Researcher: The target is a TIGR02301 family protein from Hyphomonas sp.: MYKARFHGLLLSALLMAGASAAQGTLPLRGPDYFRDASELASTLGSAHAIRVRCNGREDQYWRQYMADMLSYEAPNRGALRTSLVDQFNDAYQDVSRQYLSCDNNAVEAEARYARQGQEISERMAMHYFPKRPD

The starting binder is this nanobody: QVQLQESGGGLVQPGGSLRLSCAASGFTFKTANMSWVRQAPGEGREWVSFIIINVDAHYYADSVKGRFTIARDNVKNTLYLLMDSLKSDDTAVYYCAKIAKVGPSYFRTYWGQGTQVTVSS

Predicted complex (target, then binder):
Amino acid sequence: MYKARFHGLLLSALLMAGASAAQGTLPLRGPDYFRDASELASTLGSAHAIRVRCNGREDQYWRQYMADMLSYEAPNRGALRTSLVDQFNDAYQDVSRQYLSCDNNAVEAEARYARQGQEISERMAMHYFPKRPD
Amino acid sequence: QVQLQESGGGLVQPGGSLRLSCAASGFTFKTANMSWVRQAPGEGREWVSFIIINVDAHYYADSVKGRFTIARDNVKNTLYLLMDSLKSDDTAVYYCAKIAKVGPSYFRTYWGQGTQVTVSS
């Protein structure tokens, strides 16, 4: 019963352009974008590790968020997509080793990862996806 | 400690060539994601070239594509920017930068001190 503490809608800043998402395939915008996207991928992997620890492997909320993010950010770029997937998986493994049970520390850690992911998503939307191109 | 030191800048005529170097220490160079960023007088920083190392992908800003080449020497721990067909618009301070993972979900950019490139007739 962990999901009630976080409303996934808060992390949808990049995904809230959903009706226009197919038009939102944007090019890589350089190293600052790569850093921000890497932080987001690592944050999602970290959150996923705790979600799985607490709710089991059937809880795919953060992994689905990662898949949706990839469909917008790296649908056609093999190098970027591969790097972001690797960073998600590395963070998942690292955090899984750090949190061996679903205790208060784990729950608080996922809350921090969720807030960080929202902040990163909002920063990326403001910096790299200004108003929709016409 | 991460240390980046650029060199190889100077005065060159339009159409000329330069090779910038970035000597790196304090980290495992062969696995580092690195970039070149420039800043012209009175302007913000503009990325020039960038490597995603785990897939060996090299990227260039549209303004330099076909003229600039990013390269690395893992023996000398040195990043290069080979600049050809230089234009006056390329006049800037050029910075070497490294993107590093410094926590499970946190990344930081480290910067060198820069080297001046001046393209003028």

Where do they meet?

Modeller: Mostly along target helices. Numbering sequentially, without an antibody scheme, the nanobody's CDR1, CDR2 and framework W47 gather around target R29 to F34. CDR3 covers target R35 to T43 and reaches Q116. All structures and outcomes here come from computation, and none is a measurement.

Researcher: V55 in CDR2 rests against target A79. What does V55P do?

Modeller: Predicted binding is improved, and this variant becomes the reference, on which further mutations build. Proline keeps target A79 and adds T82, perhaps while steadying the loop.

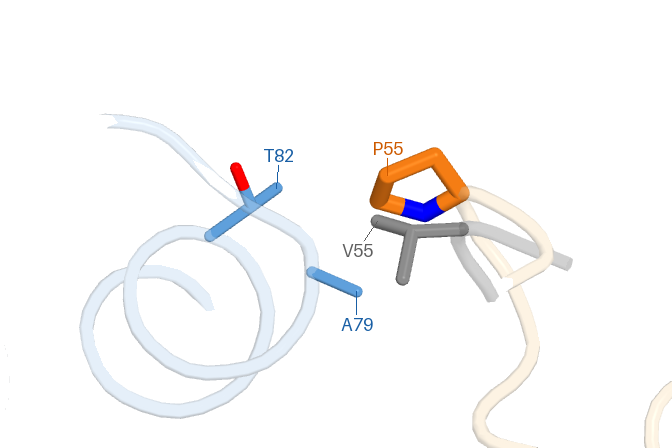
V55P beside target A79 and T82, with the old side chain gray, the new one orange and target residues blue. In every panel, a dashed line is a polar contact in that particular model; a bond that most other predictions lack is treated as absent in the text.

Researcher: And P104T in CDR3, where proline grazes target S42 and Y113?

Modeller: It is a much poorer predicted binder, with no reliable pose. Such light contacts hardly explain that, so proline may support the loop's shape in this reference.

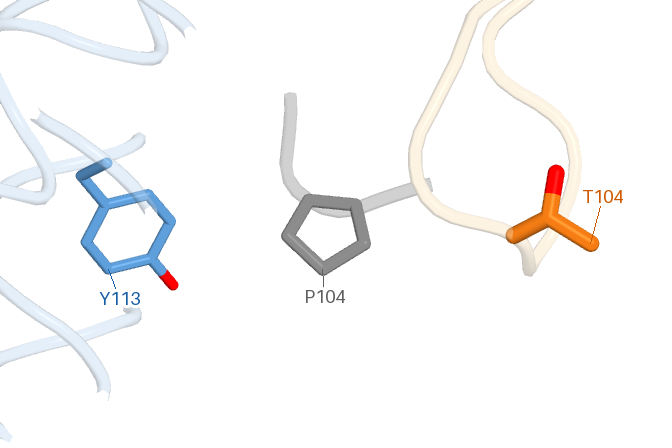
P104T overlaid on the reference pose, near target Y113.

Researcher: What about K101T+Y106R+F107Y in CDR3?

Modeller: K101 brushes target S42, and Y106 target E39 and Q116. F107 lies against target R35, S38, E39 and Q87, its backbone hydrogen-bonding to E39. Predicted affinity is far lower. No dependable pose emerges, and this variant alone cannot identify the mutation responsible.

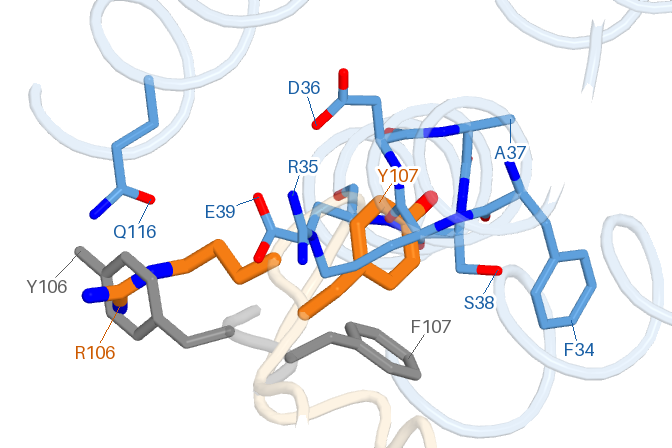
F107Y and Y106R overlaid on the reference pose, near target R35, S38, E39 and Q116.

Researcher: F50 in CDR2 covers target G30, P31 and F34. How does F50H fare?

Modeller: It is predicted to destabilize the complex greatly, leaving the binder's placement uncertain. The smaller, more polar histidine probably suits this nonpolar patch poorly.

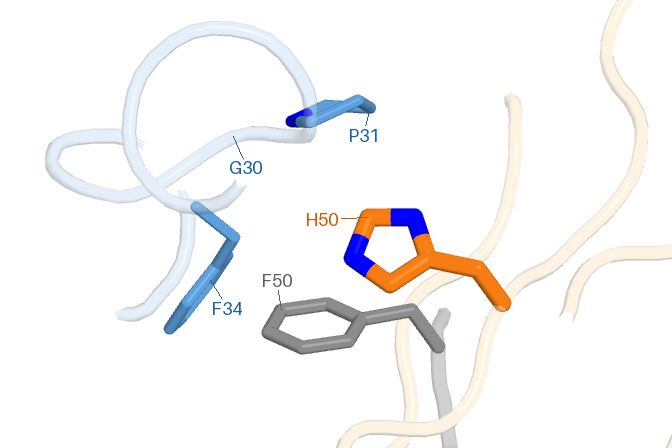
F50H with target G30, P31 and F34.

Researcher: Does P104A, at that light contact with target S42 and Y113, behave differently from threonine?

Modeller: Predicted binding is again sharply reduced, without a trustworthy pose. Both replacements remove proline's backbone constraint, which may be what this version of the loop needs.

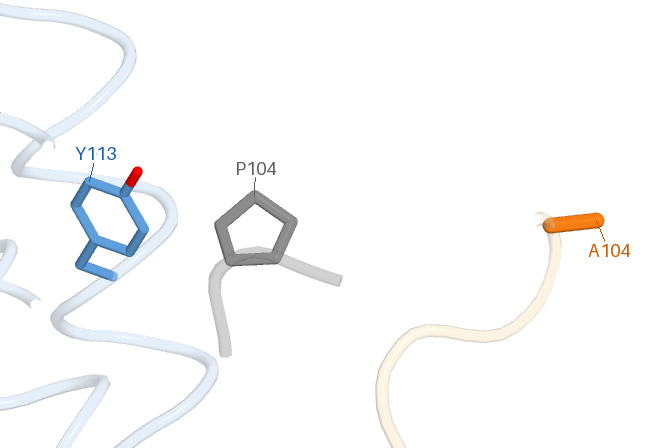
P104A overlaid on the reference pose, near target Y113.

Researcher: What happens with Y59R+I99T+S105F?

Modeller: Y59 in CDR2 skims target A79 and L80. In CDR3, I99 contacts target P31, F34 and R35, and S105 meets target T43. The variant is a far poorer predicted binder and cannot be placed reliably. Lost hydrophobic contact at 99 or crowding at 105 could contribute, but the mutations are not separated.

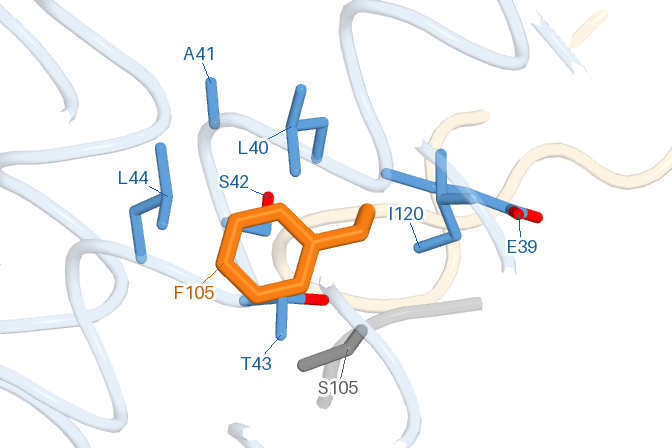
S105F overlaid on the reference pose, near target E39, S42, T43 and I120.

Researcher: And Y106R alone, replacing the tyrosine that brushes target E39 and Q116?

Modeller: Predicted affinity is higher, making this the reference. Arginine makes only marginal contact with target E39, though their opposite charges may help. The earlier triple's loss therefore probably involves K101T, F107Y or the combination.

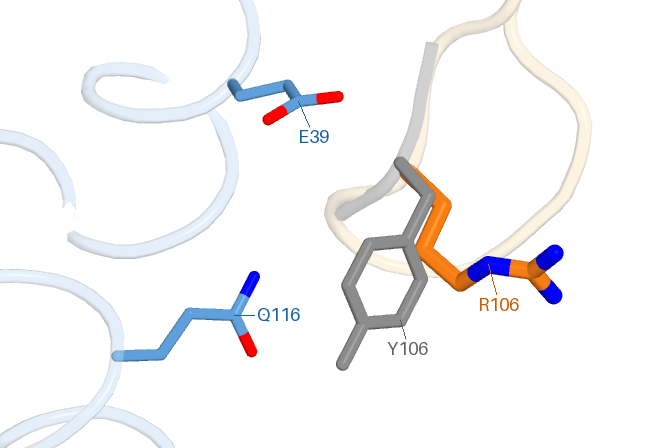
Y106R with target E39 and Q116.

Researcher: I53 in CDR2 has no persistent target contact. What does I53G do?

Modeller: It is expected to enhance affinity and joins the reference. Glycine has no persistent contact either, so the contacts offer no explanation. It may ease the loop's turn.

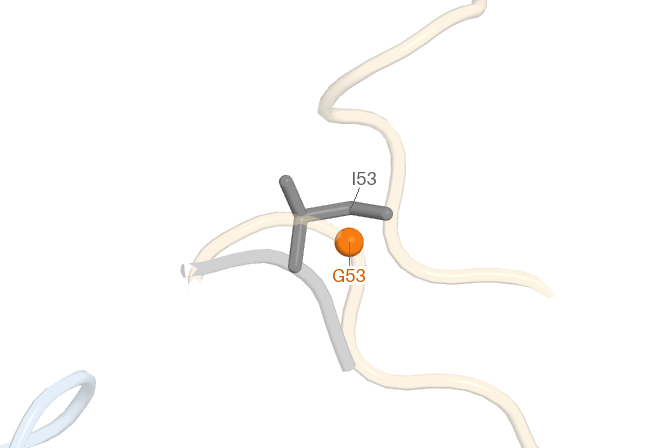
I53G, with no target residue close enough to draw.

Researcher: How about N33I+P55G+I99V?

Modeller: N33 in CDR1 touches target F34, P55 meets target A79 and T82, and I99 meets target P31, F34 and R35. Predicted binding is greatly reduced. The pose shifts: I33 retains target F34, V99 loses it, and G55 has no stable contact. Binder S35 and F50 also leave target P31, although W47 and F50 find other partners. Smaller side chains at 55 and 99 may loosen the fit, but no mutation is isolated.

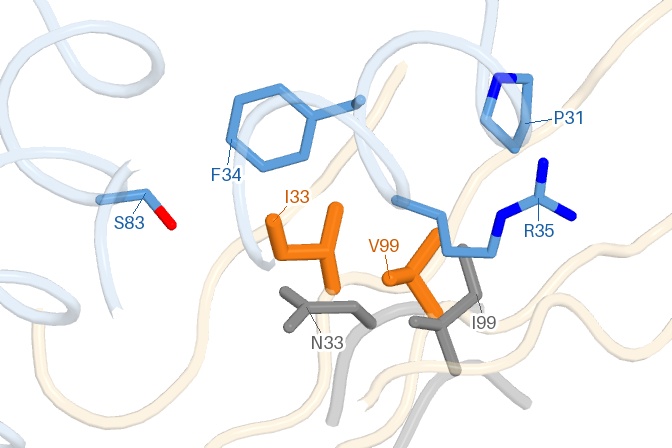
I99V and N33I with target P31, F34, R35 and S83.

Researcher: T109 in CDR3 hydrogen-bonds to target R35. What about T109D?

Modeller: It is expected to reduce affinity. Aspartate forms a salt bridge with target R35 but also sits near target D32, and that repulsion may outweigh the gain.

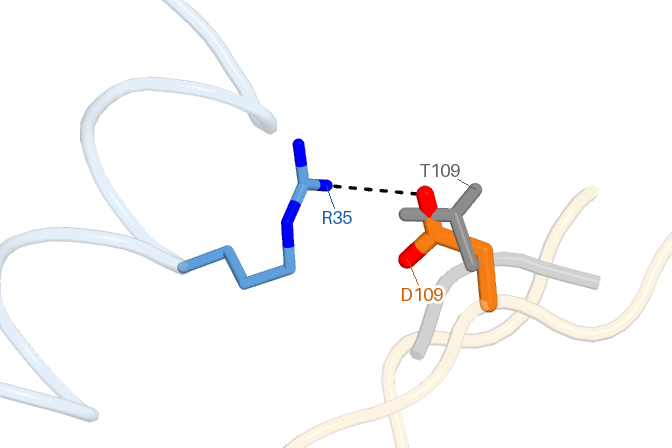
T109D with target R35.

Researcher: And F107W, where phenylalanine contacts target R35, S38, E39 and Q87?

Modeller: Predicted affinity is lower. Tryptophan keeps only target S38 and E39, the backbone hydrogen bond to E39 disappears, and binder S105 loses target S42. The larger ring probably fits less well against this helix.

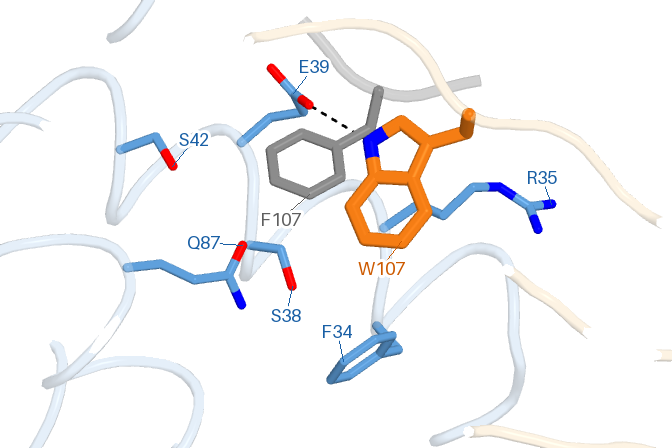
F107W with target R35, S38, E39, S42 and Q87.

Researcher: What does I99L+P104T+T109Y give?

Modeller: In the reference, I99 contacts target P31, F34 and R35, P104 grazes target Y113, and T109 hydrogen-bonds to target R35. The variant is a better predicted binder and becomes the reference.

L99 keeps target F34 and R35, while Y109 lies against target P31 and R35 and hydrogen-bonds to the P31 backbone. T104 hydrogen-bonds to target Y113. Binder S105 trades its contact with target T43 for a hydrogen bond to Q116, and binder F107 loses target R35. Tyrosine may cover what its neighbours give up, though no mutation can take sole credit. P104T alone is harmful in an earlier reference, so its effect seems to depend on the surrounding sequence.

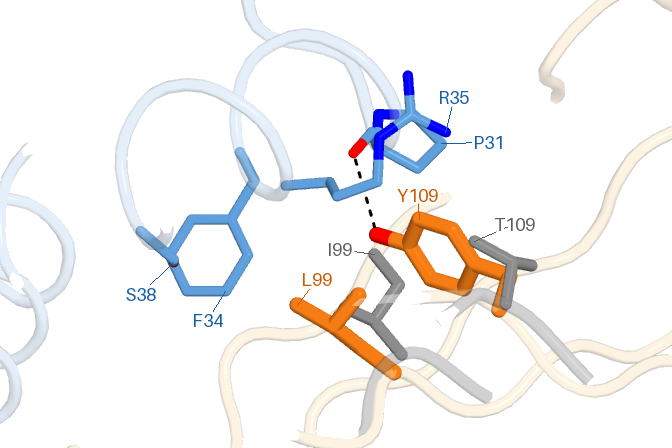
I99L and T109Y with target P31, F34, R35 and S38.

Researcher: Binder F50 now sits on target P31 and F34. What about F50Y?

Modeller: Predicted binding is essentially unchanged, so the reference keeps phenylalanine. Tyrosine retains both contacts, adds target R29 and G30, and hydrogen-bonds to the R29 backbone. The cost of taking its hydroxyl out of water may cancel those gains.

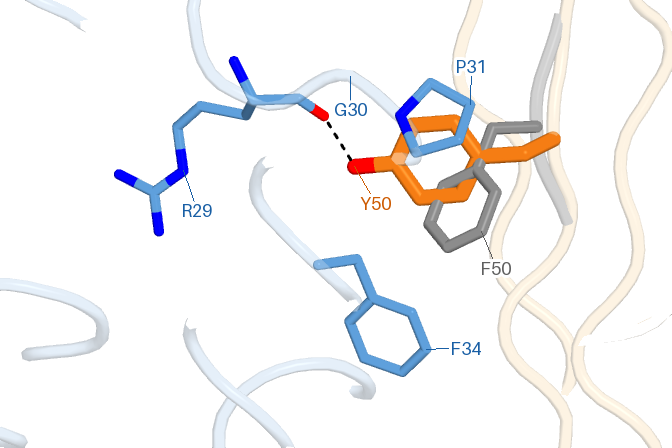
F50Y with target R29, G30, P31 and F34.

Researcher: And F107H, with phenylalanine now against target S38, E39 and Q87?

Modeller: It is predicted to destabilize the complex severely. Histidine only brushes target R35, and the binder shifts. Despite some new contacts, P55 leaves target A79 and T82, and L99 leaves target R35. A nonpolar ring at 107 probably helps set the whole pose.

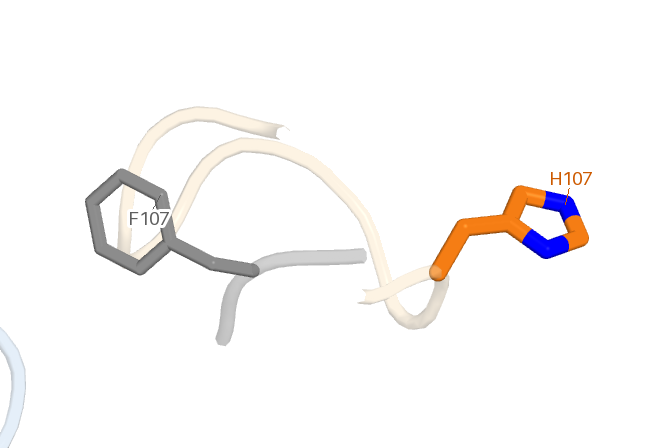
F107H with the old binder overlaid on the new pose, and no target residue close enough to draw.

Researcher: How does L99R+S105T+R106L compare?

Modeller: L99 touches target F34 and R35. S105 meets target S42 and hydrogen-bonds to Q116. R106 now forms a salt bridge with target E39 and contacts Q116, though it lies near the target's positive R123. Predicted affinity is much lower, and no credible pose results. Placing arginine beside target R35 and removing the salt bridge are plausible causes, but cannot be separated from each other or from S105T.

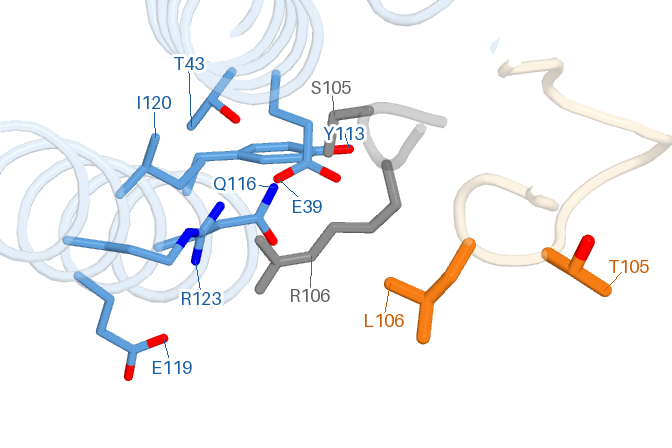
R106L and S105T overlaid on the reference pose, near target E39, T43, Q116 and R123.

Researcher: What about R106Y, restoring tyrosine beside target E39 and Q116?

Modeller: Predicted binding is reduced. Tyrosine contacts both and hydrogen-bonds to Q116, but the salt bridge is gone, and binder P55 loses target A79 and T82. Arginine is favored in both backgrounds, suggesting that charge matters here.

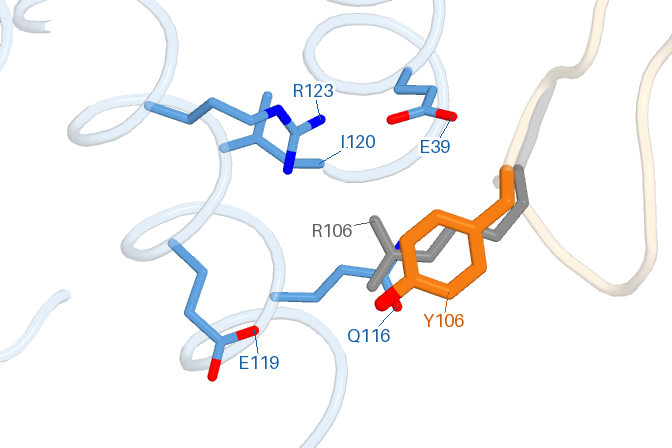
R106Y with target E39, Q116, E119, I120 and R123.

Researcher: Which design is best overall?

Modeller: The one carrying I53G+V55P+I99L+P104T+Y106R+T109Y. It is a far better predicted binder than the start, with a confidently modelled interface: QVQLQESGGGLVQPGGSLRLSCAASGFTFKTANMSWVRQAPGEGREWVSFIIGNPDAHYYADSVKGRFTIARDNVKNTLYLLMDSLKSDDTAVYYCAKLAKVGTSRFRYYWGQGTQVTVSS

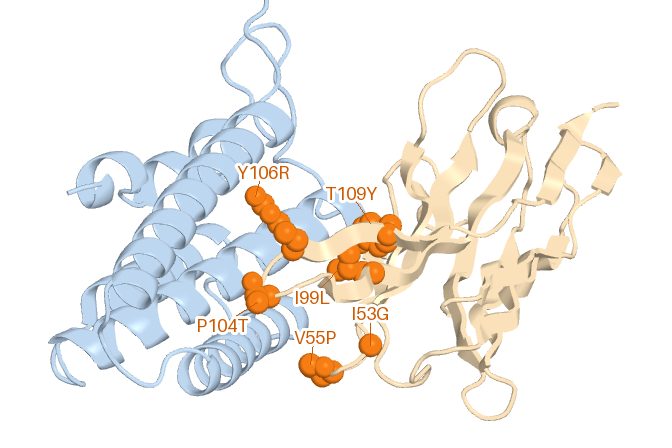
The final complex, with the target pale blue, the binder pale orange and side chains that differ from the start as orange spheres.

Researcher: What does this target want from a binder?

Modeller: The predictions favor largely nonpolar cover over target P31 and F34, supplied by binder W47, I52, L99, Y109 and phenylalanine or tyrosine at 50. They favor phenylalanine at 107 against target S38, E39 and Q87, and arginine at 106 beside target E39. In CDR2, they prefer glycine at 53 and proline at 55, the latter against target A79 and T82. Small hydroxyl side chains at 104 and 105 reach target Y113 and Q116, though T104, L99 and Y109 are supported only as a set.

They disfavor histidine at 50 or 107, tryptophan at 107, aspartate at 109 near target D32, and replacing P104 alone in the original CDR3. An added hydrogen bond or salt bridge does not by itself ensure better predicted binding.